Tuning a minibinder against a MarR family regulator

The target is a DNA-binding transcriptional regulator of the MarR family, from Actinomycetes.

Target sequence: MTTRWLDQDERAVWMRLQVIGEWLPNAVEAQLRRDAGLTRYEYYVLVILSESPDRSRLMSDLAAATNGSLSRLSHAAAKLEANGFITRDFAPGQRRSTMATLTEEGWRKLVDAAPGHVENVRQLLFDRLTPEQTKALLDALDPLFGPGWQVRVGLPPNC

The starting binder has 64 residues: MVSKELLEIIKETFKEYTGSKRYGDDAAYIVARFSKDDEDGIKLFKEIVKNYKENGSMFSPIFL

This is the structural model for those sequences.
Amino acid sequence: MTTRWLDQDERAVWMRLQVIGEWLPNAVEAQLRRDAGLTRYEYYVLVILSESPDRSRLMSDLAAATNGSLSRLSHAAAKLEANGFITRDFAPGQRRSTMATLTEEGWRKLVDAAPGHVENVRQLLFDRLTPEQTKALLDALDPLFGPGWQVRVGLPPNC
Amino acid sequence: MVSKELLEIIKETFKEYTGSKRYGDDAAYIVARFSKDDEDGIKLFKEIVKNYKENGSMFSPIFL
């Protein structure tokens, strides 16, 4: 038997991470739905488009960048387009490819949602930690991610 | 309130740096919206420039 069972501290950390992994995303979405009328996935779609060249991406690329299926993205895109936050058009030079583009209204919606989102993040996490605990948490989390992980999940390199 | 003079400087500076009129306009809009005065606006603009230089993105901190 070669199983390296977790010790008491390792189990305590692991249990907390699993609970946070469910609770935190749900709490983030609850505030976005209440105050901005957006799901967390819809918000993330808008963010990725805002960072894209010409605020546009092929739908297939956008699905990959947002870690969603094309079906999930298509459903979110329909709602976002109905609200005037994106447009979708056939991509030039690509057979049966659709390009999603962030509108000015969509960009302003994203920017307007930011203060409430940031305040919620502070209340959920950083108001409960000292600056020393925040730094210690960062130091503990960093080894869990390989170099360049930010780019692989659609985030800026220095996040 | 950020002065119109600073916003125009930000707009033109970032447009020239990035080659994008839209990025210039966006940077000025963001600074105007989130900054209480010119000193605050300069600090935010410096963060926008640093983030763009390092990451190719304007506003990753807001995204999270």

The site combines a helical face of the target, including Y43, V47, E51, W107 and V111, with loop residues R55 and G154 to C159. All structures and effects on binding here are computational predictions, not measurements. Below, residues belong to the binder unless assigned to the target.

Q: The starting design has no reliable pose, so its R33 and F34 have no assignable contacts. Does a mutant with R33->E and F34->Y, both in helix 2, retain, exceed or fall short of its predicted binding?

A: It far exceeds it in the prediction and becomes the best design so far. E33 rests against target V111, while Y34 hydrogen bonds to that residue's backbone and touches target V111 and P115. The added hydroxyl may anchor the helix, though neither substitution is tested alone.

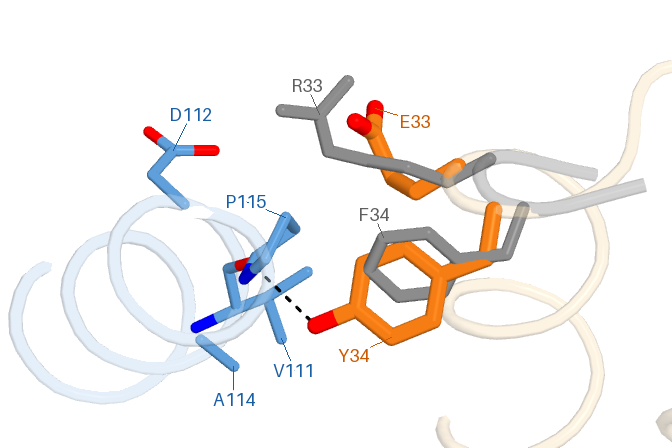
R33->E and F34->Y near target V111, D112 and P115, with old side chains gray, new ones orange and target residues blue. Only one of the repeated predictions is pictured each time, with dashes for its possible hydrogen bonds; the description keeps to bonds found in a majority of the models.

Q: P61 in helix 4 lies against target P156. Could P61->F cost the binder some of its modelled grip?

A: No, the predicted grip tightens, and F61 is kept. It makes no lasting target contact, and N55 leaves target P157, so the contacts don't explain the gain. Removing proline may steady the helix.

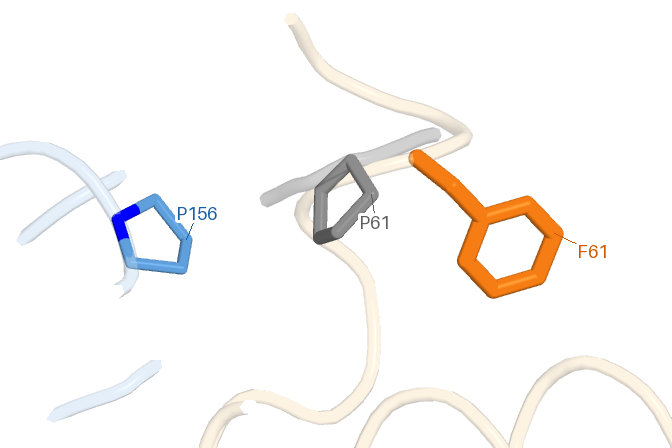
P61->F beside target P156.

Q: E33 touches target V111, and F63 in helix 4 nestles among target V47, W107, L110, V111 and A114. Is the mutant with E33->R and F63->Y predicted to bind more tightly than the best design so far?

A: No, it is modelled to bind far less tightly and is dropped. R33 forms a salt bridge with target D112, but Y63 leaves the pocket for target C159. That greasy pocket may not accommodate a hydroxyl, though either substitution could contribute.

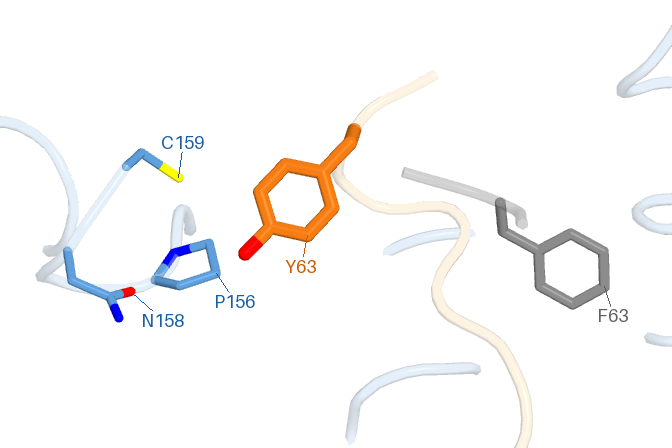
F63->Y near target P156, N158 and C159, with the old binder overlaid on the new pose.

Q: G24 in helix 2 has no regular target partner. Loop residue M58 and helix 4's F59 hydrogen bond through their backbones to target E51, and F59 touches target W107. Should we expect G24->A, M58->F and F59->Y to boost binding?

A: Yes, a boost is predicted, and all three carry forward. Y59 meets target S50, E51 and W107, and S60 gains a hydrogen bond to target E51. A24 and F58 make no steady contact. Tyrosine may suit this partly polar patch, and alanine may stabilize its helix.

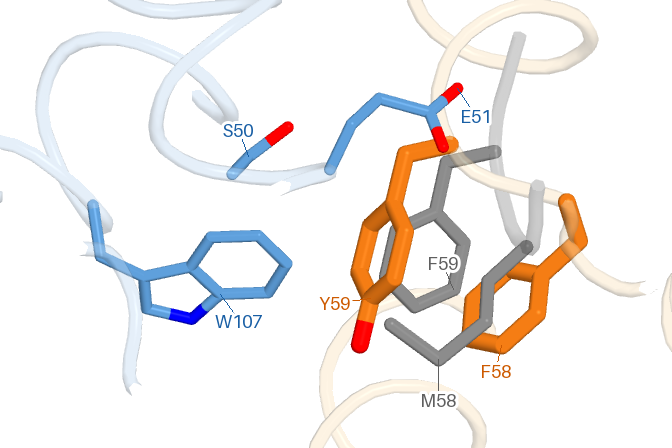
F59->Y and M58->F with target S50, E51 and W107.

Q: R22 in helix 2 hydrogen bonds to the backbone of target S50 and S52, E33 touches target V111, and Y59 covers target S50, E51 and W107. With R22->Q, E33->V and Y59->D, is predicted affinity gained or lost?

A: Much predicted affinity is lost, and the set is dropped. V33 still touches target V111, Q22 hydrogen bonds to target E104, and D59 pairs with target R55. These polar links may not repay the lost aromatic packing.

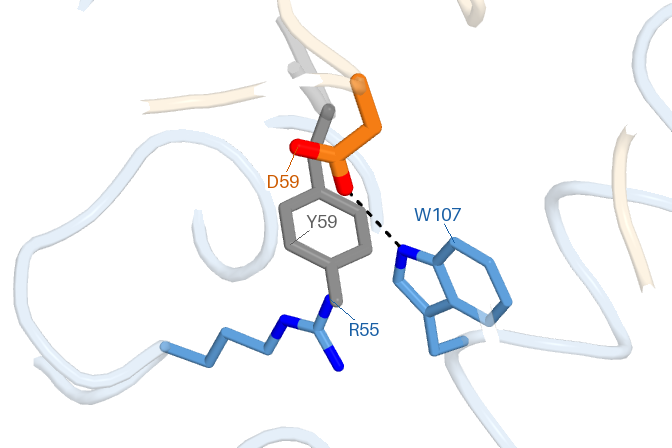
Y59->D near target R55 and W107, with the old binder overlaid on the new pose.

Q: A32 in helix 2 makes no lasting target contact. Would A32->S disrupt modelled binding?

A: Yes, predicted binding weakens, so alanine stays. S32 finds no partner either, and hydrogen bonds from R22 to target S52 and S60 to target E51 disappear. Serine's lower helix propensity may act indirectly.

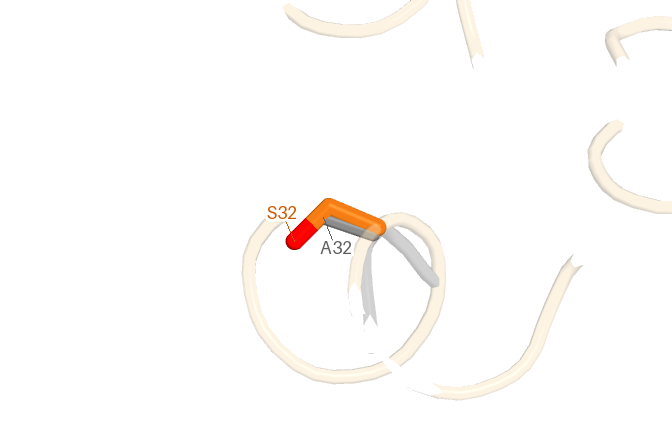
A32->S, with no target residue near enough to draw.

Q: The terminal L64 leans on target Y44 and V47. Does the L64->F mutant retain, exceed or fall short of the predicted binding of the best design so far?

A: It falls short in the prediction and is set aside. F64 keeps target Y44 but trades target V47 for L155, suggesting that the ring fits this corner less well.

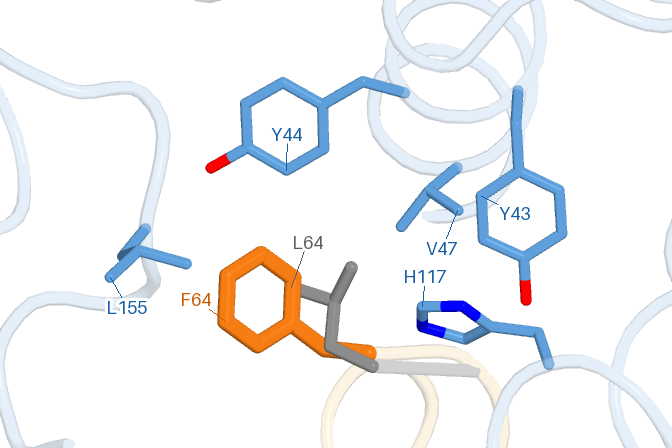
L64->F among target Y44, V47, H117 and L155.

Q: In helix 2, Y29 touches target W107 and V111, and I30 touches target W107. Could Y29->F and I30->V cost some modelled grip?

A: Yes, the predicted grip loosens, and neither is kept. Their contacts persist, but N55 and S60 lose hydrogen bonds to the target. Trimming these side chains may subtly alter how the binder sits.

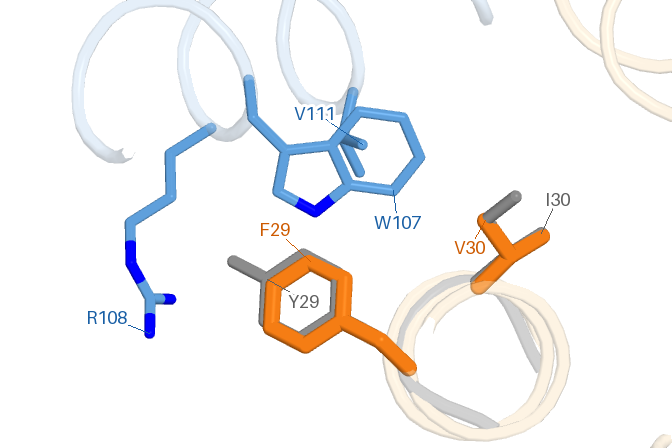
Y29->F and I30->V beside target W107, R108 and V111.

Q: E33 sits against target V111 near the like-charged D112, and loop residue S57 hydrogen bonds to target E51. Do E33->F and S57->V tighten computed binding?

A: No, computed binding is far weaker, and both are dropped. F33 touches target V111 and D112, and V57 touches target E51 and P156. Hydrogen bonds vanish at binder positions 22, 55, 57 and 60, probably outweighing the added packing.

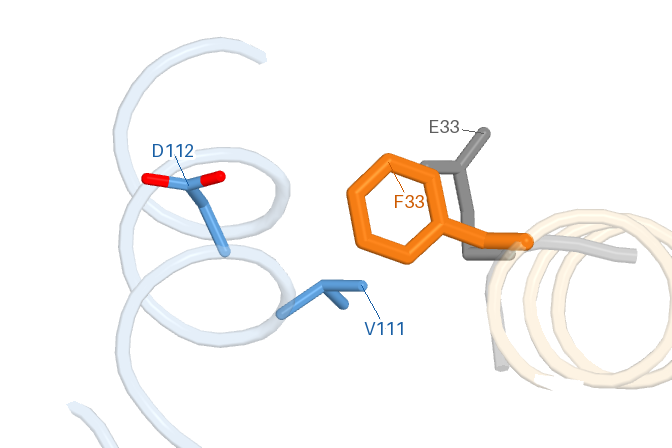
E33->F beside target V111 and D112.

Q: Y34 holds target V111 and P115, S57 bonds to target E51, and F63 fills the hydrophobic pocket. Should we expect a boost from Y34->M, S57->M and F63->T?

A: No, expect a steep decline, and the mutant is discarded. It can no longer be placed reliably on the target, plausibly because several anchors go at once.

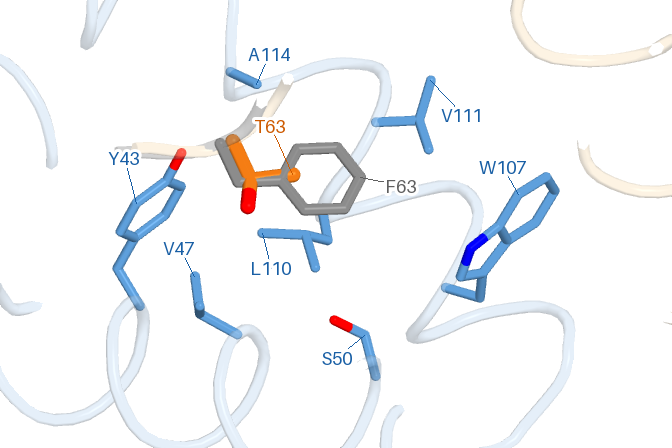
F63->T with target V47, W107, L110, V111 and A114.

Q: Y34 bonds to the backbone of target V111, and Y59 spans target S50, E51 and W107. Does the mutant with Y34->I and Y59->F gain or lose predicted affinity?

A: It is predicted to lose a great deal and is not kept. I34 still touches target V111 and P115 without the hydrogen bond, and F59 keeps only target W107. One or both hydroxyls may matter.

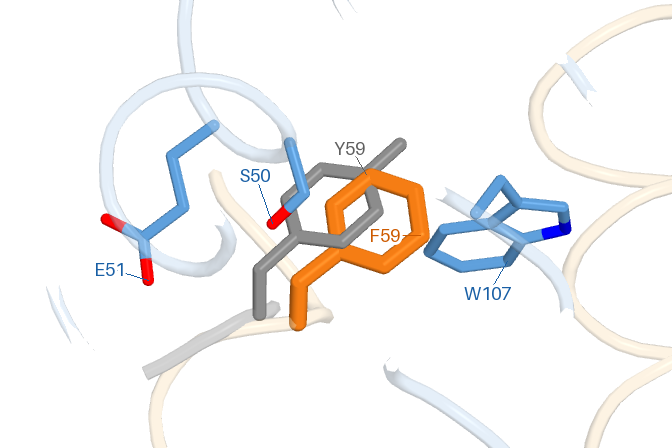
Y59->F beside target S50, E51 and W107.

Q: Y29 lies on target W107 and V111, Y34 on target V111 and P115, and F63 in the pocket. Would Y29->I, Y34->W and F63->L disrupt modelled binding?

A: Yes, severe disruption is predicted, and all are dropped. W34 preserves the backbone hydrogen bond, but the binder shifts, with I29 only grazing target W107 and L63 just brushing target H117. The smaller side chains probably cannot replace the rings.

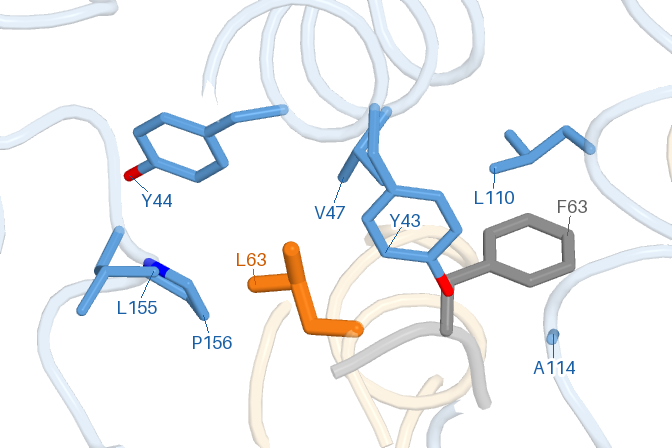
F63->L with target Y43, V47, L110 and A114.

Q: Y29 rests on target W107 and V111. Does the Y29->R mutant retain, exceed or fall short of the predicted binding of the best design so far?

A: It is predicted to fall far short, so tyrosine stays. R29 keeps target W107 and forms a salt bridge with target E104, but loses target V111 and approaches target R55 and R108. Repulsion and lost packing likely outweigh the bridge.

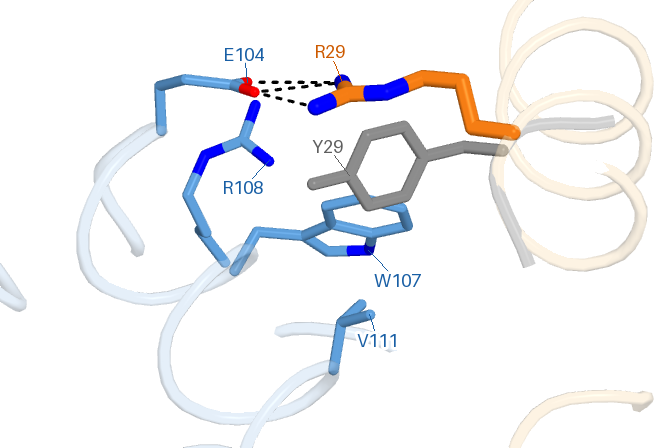
Y29->R among target E104, W107, R108 and V111.

Q: Y34 touches target V111 and P115, while Y59 meets target S50, E51 and W107. Could Y34->Q with Y59->F cost some modelled grip?

A: Yes, the predicted grip loosens greatly, and neither is kept. Q34 retains the backbone hydrogen bond but stops packing against target V111, and F59 loses target S50. Preserving that bond is apparently not enough in this pairing.

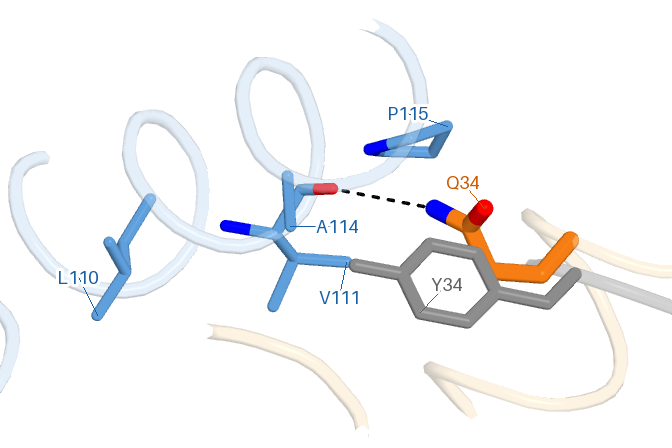
Y34->Q near target V111, A114 and P115.

Q: Y23 in helix 2 has no steady partner, while S60 in helix 4 hydrogen bonds to target E51 and touches target P156. Do Y23->K and S60->H tighten computed binding?

A: Yes, computed binding is tighter, and both carry forward. H60 lies against target E51, L155 and P156 and hydrogen bonds to the backbone of target G154. This reach into the loop may explain the gain, though K23, still without steady contact, could help indirectly.

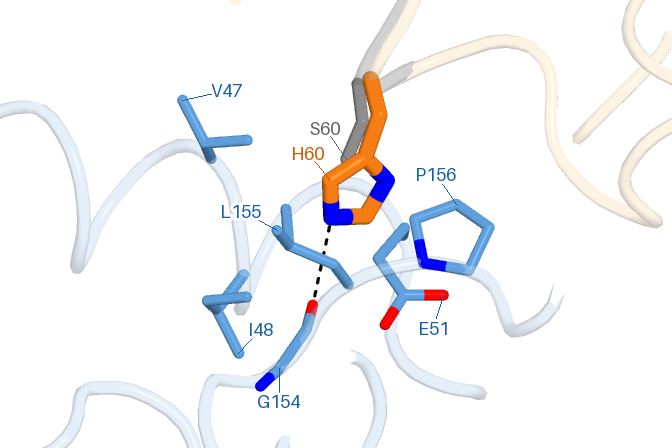
S60->H among target E51, G154, L155 and P156.

Q: E33 touches target V111, H60 engages target E51 and the loop, and L64 meets target Y44 and V47. Should we expect E33->D, H60->D and L64->V to boost binding?

A: No, expect a large decline, and none is kept. D33 keeps similar contacts, but D60 only skims target E51 and P156, and V64 scarcely reaches target H117 and V118. Shorter side chains and repulsion from target E51 are plausible causes.

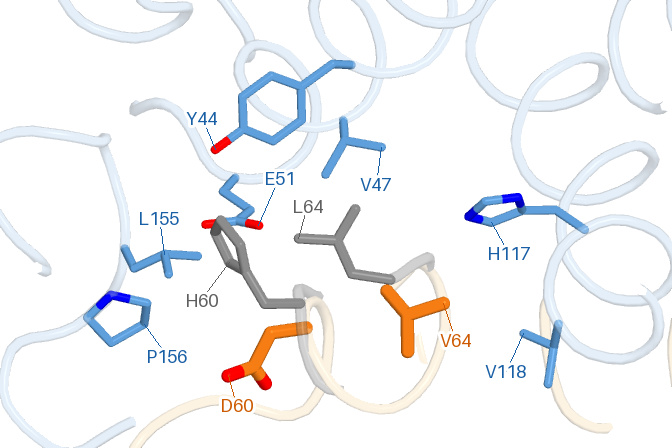
H60->D and L64->V with target Y44, V47, E51, H117 and P156.

The best design overall carries Y23->K, G24->A, R33->E, F34->Y, M58->F, F59->Y, S60->H and P61->F. It has a confidently modelled interface and is predicted to bind far better than the start.

Final sequence: MVSKELLEIIKETFKEYTGSKRKADDAAYIVAEYSKDDEDGIKLFKEIVKNYKENGSFYHFIFL

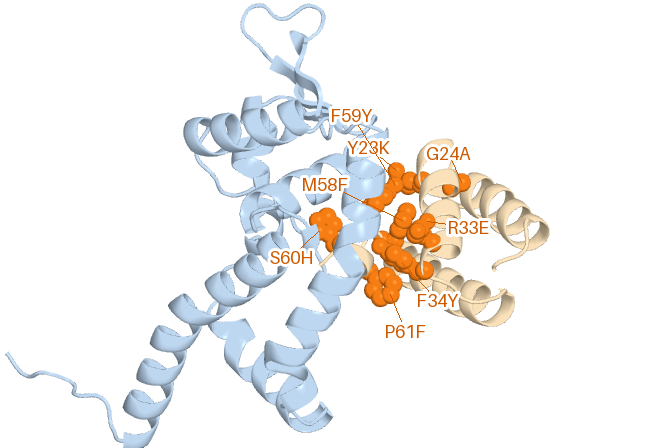
The final complex, with the target pale blue, the binder pale orange and side chains that differ from the start as orange spheres.

The predictions favor aromatic side chains across the target's hydrophobic face: F63 in the pocket, Y29 over target W107 and V111, Y34 combining packing with a backbone hydrogen bond, and Y59 reaching from target W107 to the polar edge. Around them, they favor H60 against the target's loop, leucine at 64 and alanine at 32. E33 is tolerated near target D112, and the unchanged D26 pairs with target R55. Many of these preferences come from combined substitutions, so individual credit is uncertain.

The predictions disfavor mutants that shrink the aromatic anchors, add a hydroxyl at binder position 63, or place arginine at 29 or aspartate at 59 or 60. Every mutant that gains a salt bridge while giving up aromatic packing is predicted to bind far worse.